The target was Immunity protein 51 from Pseudomonas.

Target sequence (possibly a single domain of the protein): MFLEITGFLADDSEDSSIKFELDVQPEFEKAVMDILGWENLAAECDGELLLTDEQVRKISSAINEQLPMTLDMFIGVRG

Starting nanobody (VHH), numbered sequentially along the chain: QVQLVESGGGLVQPGRSLRLSCAASGYKLSRLRSAWYRQAPGKQRELVASIFRDGSTNYADSVKGRFTISRDNGKNTVYLQMNSLKPEDTAVYYCNVNRGQYWGQGTQVTVSS

A model of the two together, with the target as the first chain:
Amino acid sequence: MFLEITGFLADDSEDSSIKFELDVQPEFEKAVMDILGWENLAAECDGELLLTDEQVRKISSAINEQLPMTLDMFIGVRG
Amino acid sequence: QVQLVESGGGLVQPGRSLRLSCAASGYKLSRLRSAWYRQAPGKQRELVASIFRDGSTNYADSVKGRFTISRDNGKNTVYLQMNSLKPEDTAVYYCNVNRGQYWGQGTQVTVSS
Repeated sequence: MFLEITGFLADDSEDSSIKFELDVQPEFEKAVMDILGWENLAAECDGELLLTDEQVRKISSAINEQLPMTLDMFIGVRG
Repeated sequence: QVQLVESGGGLVQPGRSLRLSCAASGYKLSRLRSAWYRQAPGKQRELVASIFRDGSTNYADSVKGRFTISRDNGKNTVYLQMNSLKPEDTAVYYCNVNRGQYWGQGTQVTVSS
């Protein structure tokens, strides 16, 4: 199981395809889980979470990746 | 920012039906997990039913076969159809969207003769 970040166009778009996808590497997993307030991955296999802009910025900093702020960003558990 | 407006609660006799509605604004519910929770006096809040982004559903054992969650994407509204109501269904029912991030104010359902 691992964390996956996905990005979609705004919710008023008819294009529902994934526009961004990133797997959170194991070394960053705890920092991301702490930002979300999640204790373990198995407990959080309950559908994807739409991230707030603040969460996207915090996660971007924590994983050292520039996440697209113009997309609707989700995070979920895979695997 | 998602805002939720709940309606449909009330006082009903055992065996009757109610339909709860949760109208959302600010984001399309078709992109999000939605759920109904309930909390009876002196008890912890419990999950009643969920509807996922893909339309699949899940129910608490105590309501299976009696309650149905659904979503109308055109009205941006999630519903809970509650049939064969029992006194033990008495609770405040809360609409929840995006895995606990957004909550309605709650609507009281009382099942009593």

All structures and effects on binding described here were computed predictions, not experimental measurements.

For the R31F design, binding was expected to be much weaker than that of the starting nanobody, which served as the current lead. In CDR1, R31 had donated hydrogen bonds to the backbone of target L9 and A10, rested against target D11 and formed a salt bridge with target D72. With F31, the binder could not be placed reliably. Phenylalanine has neither a charge nor side-chain donors, which probably made it a poor fit for this polar site.

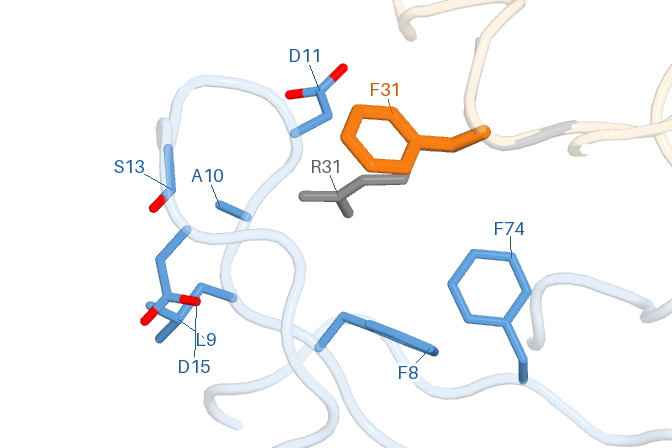
R31F near target L9, A10, D11 and F74, with the old side chain in gray, the new one in orange and target residues in blue. Dashes in these pictures mark polar contacts in a single prediction; the text goes by what most predictions agree on, which may be fewer bonds.

R53K, compared with the current lead, was predicted to bind more weakly. R53, in CDR2, had lain against target F8 and paired with target E48, whereas the K53 complex was too uncertain to interpret. Lysine retained the charge, suggesting that the reach or flat guanidinium group of arginine mattered beside the aromatic ring.

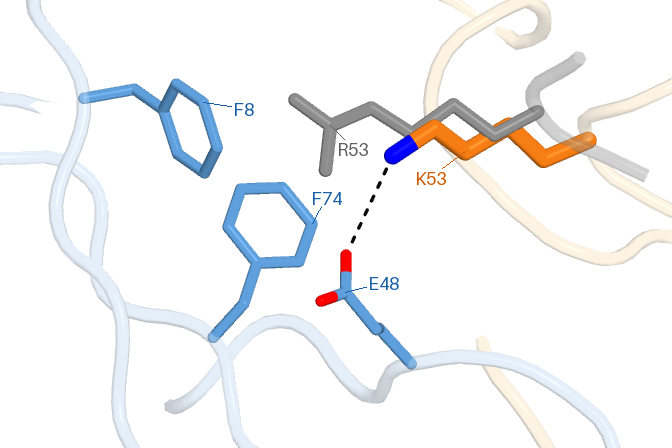
R53K with target F8, E48 and F74.

With R31K+R53G+N98Y engineered into the binder, the target was predicted to find it a far looser partner. Both arginines were replaced, along with N98 in CDR3, which had touched target L50 and hydrogen-bonded to its backbone. No dependable binding mode emerged. Since all three positions had been in contact with the target, the loss could not be assigned to any one substitution.

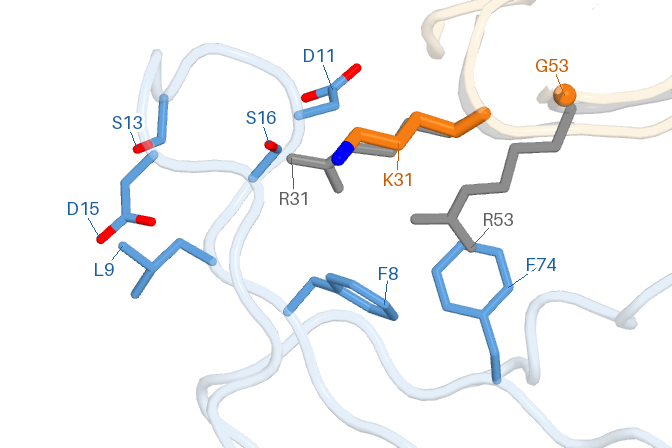
R31K and R53G near target F8, L9, D11 and F74, with the variant superimposed on the earlier design's pose.

L32T was predicted to cause a large impairment of binding. L32, in CDR1, had made a hydrophobic contact with target L50, and the model found no convincing arrangement with threonine in its place. The shorter, more polar side chain may have been unable to cover the target leucine.

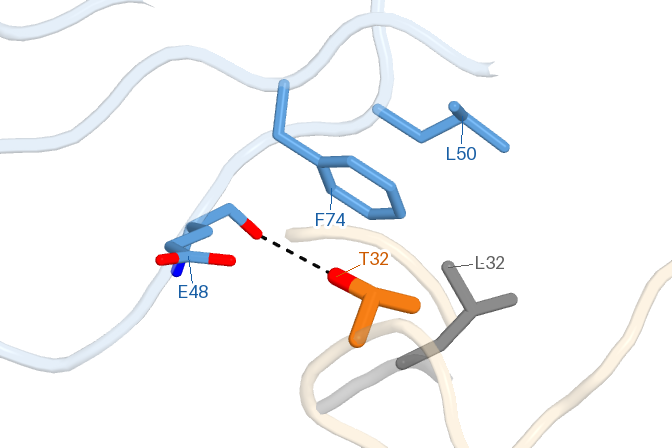
L32T with target E48, L50 and F74.

For the F52Y design, binding was expected to be stronger than that of the current lead. F52, in CDR2, had rested on target D46 and G47. Tyrosine preserved these contacts and added a hydrogen bond to D46, a plausible benefit of placing a hydroxyl near a carboxylate. Binder Y27 and R31 also came into contact with target F74. This design became the current lead, and F52Y was carried forward.

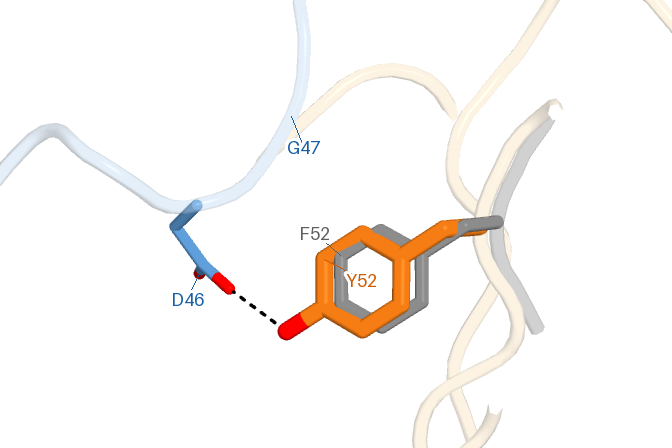
F52Y with target D46 and G47.

R31I, relative to the current lead, gave much weaker predicted binding. In that lead, R31 hydrogen-bonded to the backbone of target L9, contacted target D11 and F74, and formed a salt bridge with target D72. The I31 complex could not be modelled with confidence. As with phenylalanine, a nonpolar side chain apparently could not stand in for the polar interactions of arginine.

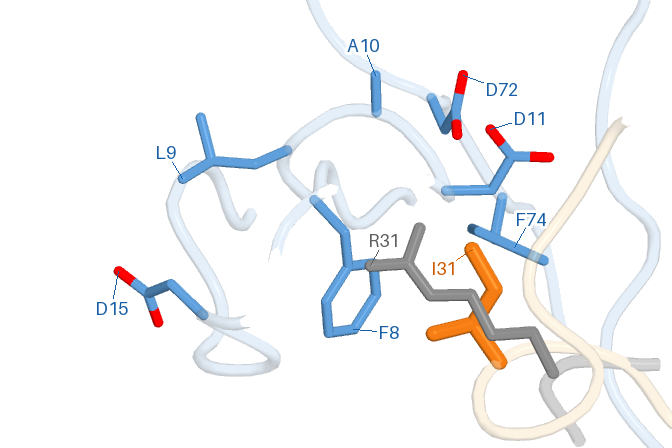
R31I with target L9, A10, D11, D72 and F74.

With G26K introduced, the binder was expected to be a much looser partner for the target. G26 had made no persistent target contact and the variant had no well-defined placement, so the contacts did not explain the result. One possibility was that glycine permitted a backbone conformation needed to position the adjacent CDR1 residues.

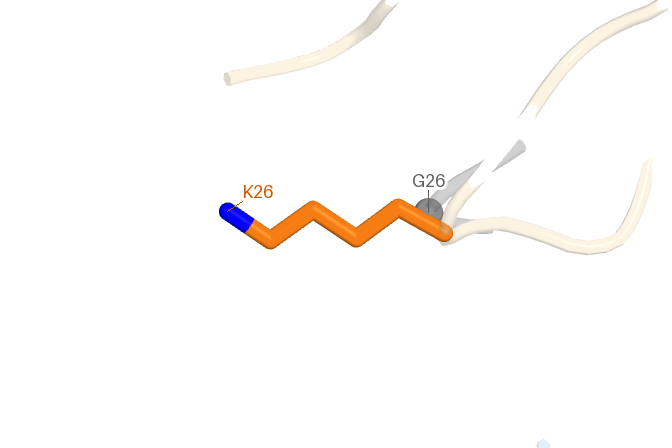
G26K, superimposed on the earlier design's pose, with no target residue near enough to be drawn.

R53K, now on the F52Y background, was predicted to impair binding severely. Here R53 lay against target F74, without its earlier salt bridge to target E48, and lysine again left the binding mode unresolved. The result supported the inference that arginine contributed through its shape near the target's aromatic residues, and that positive charge alone was insufficient.

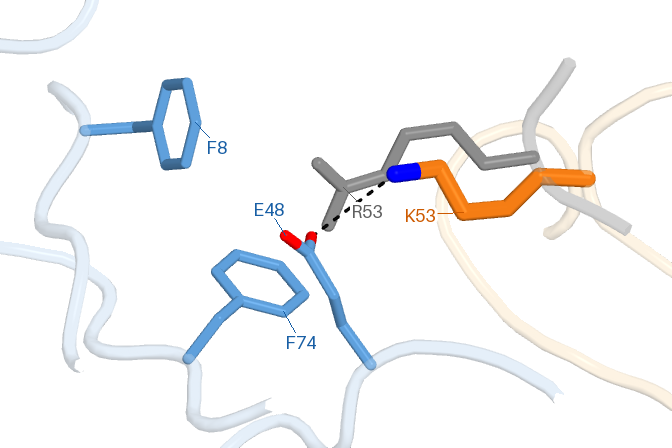
R53K on the F52Y background, with target F8, E48 and F74.

For the Y27L design, binding was expected to be far weaker than that of the current lead. Y27, in CDR1, had contacted target D11, L50, D72 and F74 and formed a hydrogen bond with D72. No trustworthy complex was obtained with leucine. Although hydrophobic, it lacked both the broad ring and the hydroxyl, which together seemed to suit this mixed acidic and nonpolar surface.

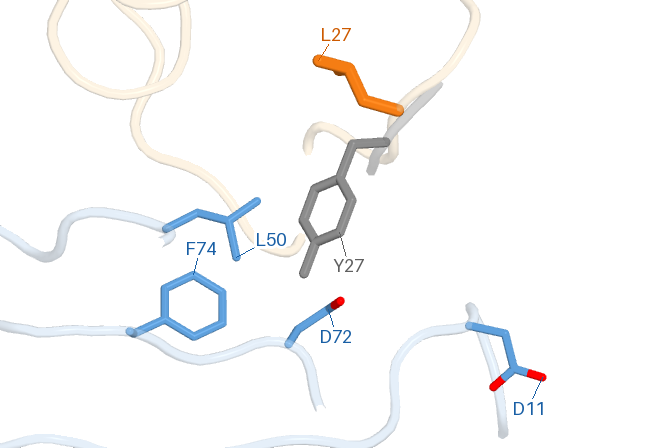
Y27L with target D11, L50, D72 and F74.

Y27D, set against the current lead, was predicted to bind much more weakly. The binder's position on the target became uncertain, so no new contacts could be assigned. Aspartate removed the ring that had lain against target L50 and F74, and it would also have brought a negative charge toward target D11 and D72.

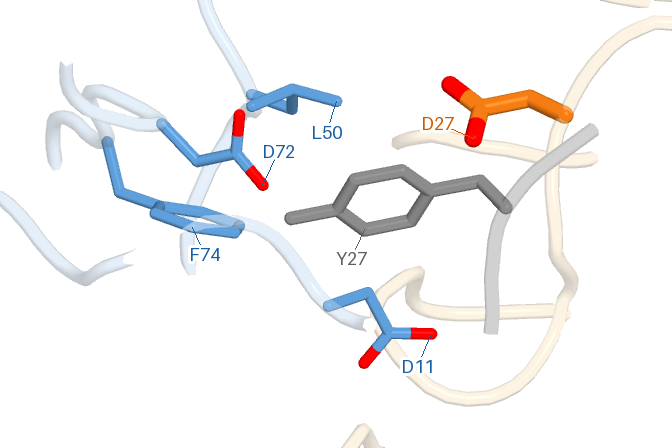
Y27D with target D11, L50, D72 and F74.

With G26D+R31K+R33Q engineered into CDR1, the target was predicted to find the binder a far looser partner. R33 had formed a salt bridge with target D46 and a hydrogen bond to its backbone, and the variant yielded no credible binding mode. Other substitutions at binder positions 26 and 31 had each been damaging alone, so this design said little about the need for R33.

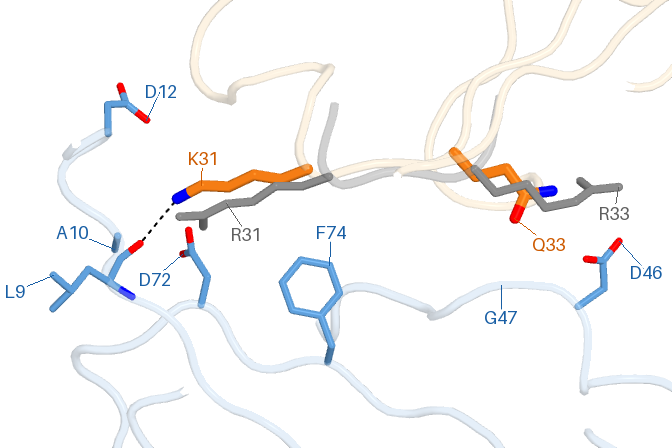
R31K and R33Q with target L9, A10, D46, G47, D72 and F74.

R33D+T57I+Y102N was predicted to improve binding to the target. D33 gave up the arginine's interactions with target D46, instead touching target G47 and hydrogen-bonding to the backbone of target E48. A short carboxylate can accept a hydrogen bond from a backbone NH, which may explain its tolerance in so acidic a loop. Binder positions 57 (CDR2) and 102 (CDR3) had no lasting target contact before or after substitution.

Elsewhere, binder R99 gained contact with target E48, and binder Q101 with target L49. Binder Y27 and R31 lost contact with target F74, and R31 also lost its salt bridge to target D72. The net gain could not be credited to a single substitution, and all three were carried forward in what became the current lead.

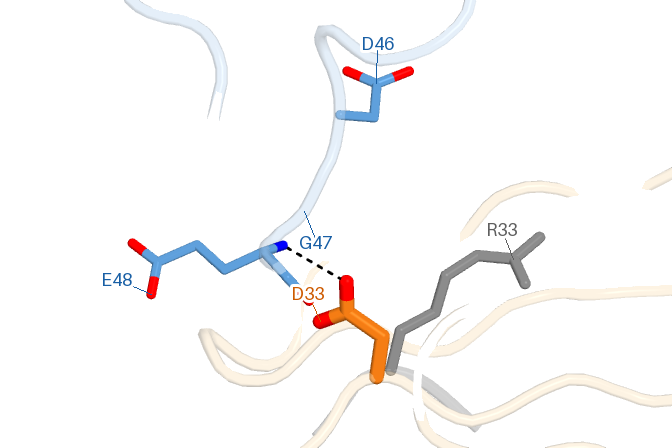
R33D with target D46, G47 and E48.

For the N98F design, binding was expected to be much weaker than that of the current lead. N98 had touched target L50 and hydrogen-bonded to its backbone, whereas F98 left the complex poorly defined. The ring could not reproduce a side-chain hydrogen bond and may have been too bulky, an explanation also compatible with the earlier design containing N98Y.

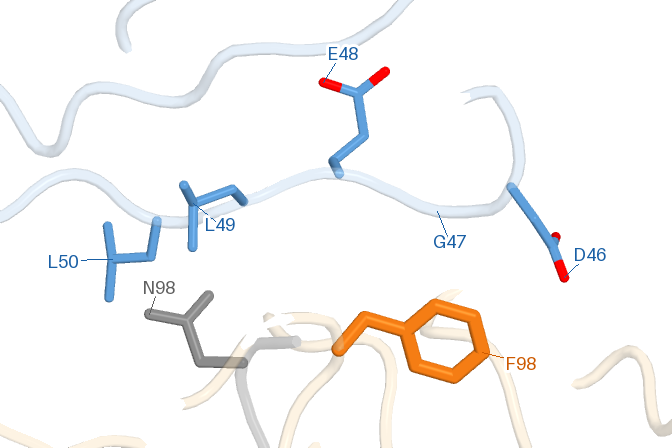
N98F with target D46, G47, E48, L49 and L50.

D54Y, compared with the current lead, gave stronger predicted binding. D54, in CDR2, had made no consistent target contact, and Y54 only grazed target F8 and E48. Binder R31, however, regained its salt bridge with target D72 and its contact with target F74. The benefit may therefore have been indirect, or may have reflected removal of a negative charge near an acidic surface. This design became the current lead, retaining all previously accepted substitutions.

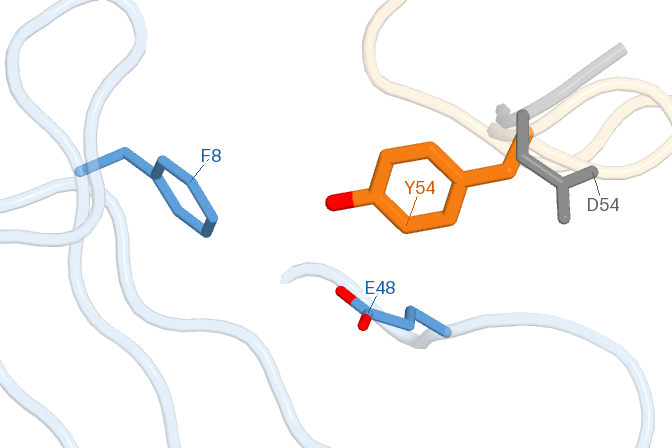
D54Y with target F8 and E48.

With D33E introduced, the binder was predicted to be a much looser partner for the target. E33 lost the hydrogen bond to the backbone of target E48 and kept only a marginal contact with target G47. Binder R99 also rearranged, gaining contacts with target E44 and G47 while losing its contact with target E48 and its hydrogen bond to the backbone of target D46. The extra methylene probably carried the carboxylate past its backbone partner, leaving an uncompensated charge beside an acidic loop.

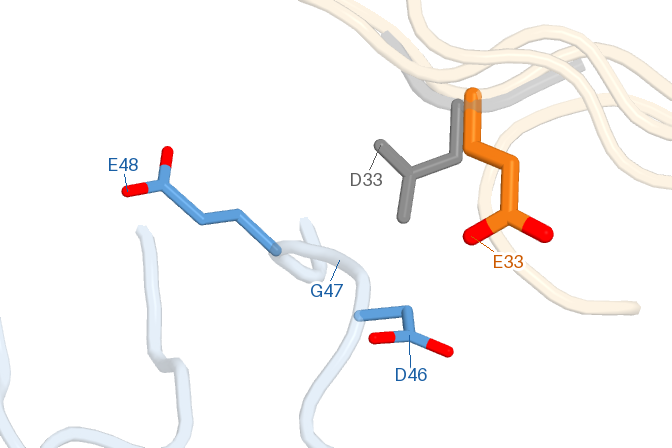
D33E with target D46, G47 and E48.

R31T was predicted to cause a large impairment of binding. T31 merely brushed target F74, losing the hydrogen bonds to the backbone of target L9 and A10, the contact with target D11 and the salt bridge with target D72. Threonine, although polar, was presumably too short to span this site, and like phenylalanine and isoleucine it lacked the guanidinium group.

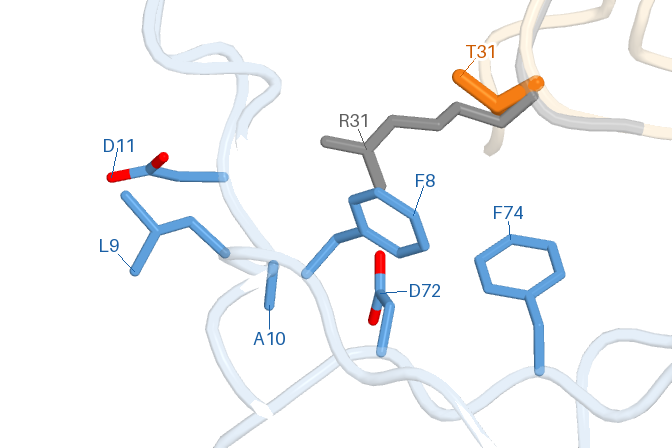
R31T with target F8, L9, A10, D11, D72 and F74.

For the Y27E design, binding was expected to be weaker than that of the current lead. The tyrosine's contacts with target D11, L50 and D72, including the hydrogen bond to D72, gave way to a close approach of like charges between E27 and D11. Binder R31 lay more closely against target D72 but lost its hydrogen bond to the backbone of target A10. Loss of the phenolic ring, shared with Y27L and Y27D, was the likely common cause, here compounded by repulsion.

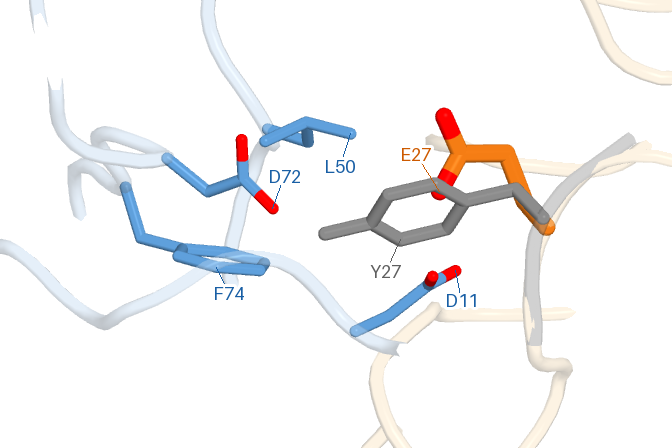
Y27E with target D11, L50, D72 and F74.

The best design overall was R33D+F52Y+D54Y+T57I+Y102N. It was predicted to bind far more strongly than the starting nanobody, and its interface was modelled with confidence.

Final sequence: QVQLVESGGGLVQPGRSLRLSCAASGYKLSRLDSAWYRQAPGKQRELVASIYRYGSINYADSVKGRFTISRDNGKNTVYLQMNSLKPEDTAVYYCNVNRGQNWGQGTQVTVSS

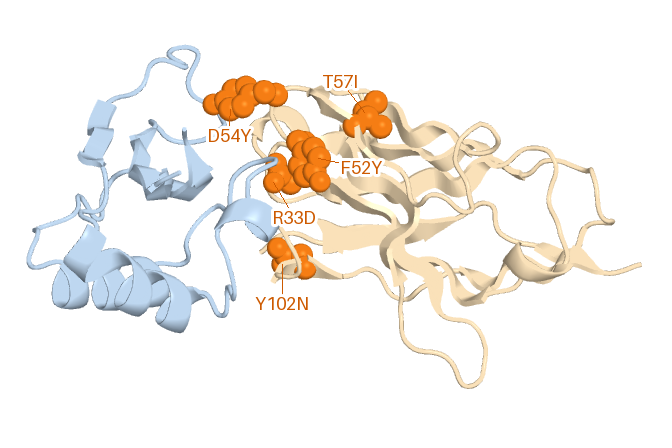
The final complex, with the target in pale blue, the binder in pale orange and the side chains that differ from the start as orange spheres.

Taken together, the predictions favored a binder that met this acidic target with arginines and backbone-directed hydrogen bonds while covering target F8, L50 and F74. In CDR1, they favored tyrosine at position 27 against target D11, L50 and D72, arginine at 31 spanning the target L9 and A10 backbone and D72, and leucine at 32 against target L50. Aspartate at 33 reached the backbone of target E48, although its advantage over arginine was never isolated.

In CDR2, the predictions favored tyrosine at 52 over target D46 and G47, though its hydrogen bond to D46 did not persist in the final model. They also favored arginine at 53 beside target F8, F74 and E48, and tyrosine over aspartate at the peripheral position 54. In CDR3, asparagine at 98 suited the backbone of target L50. Binder K28, against target D11, and R99, along the target loop from E44 to L49, also carried the interface but were never varied.

The changes disfavored in the binder were lysine in place of G26, leucine or an acidic residue at 27, nonpolar or short side chains at 31, threonine at 32 and an aromatic ring at 98. Even the charge-preserving R53K and D33E were predicted to weaken binding, suggesting that side-chain length and shape mattered at these positions as well as charge.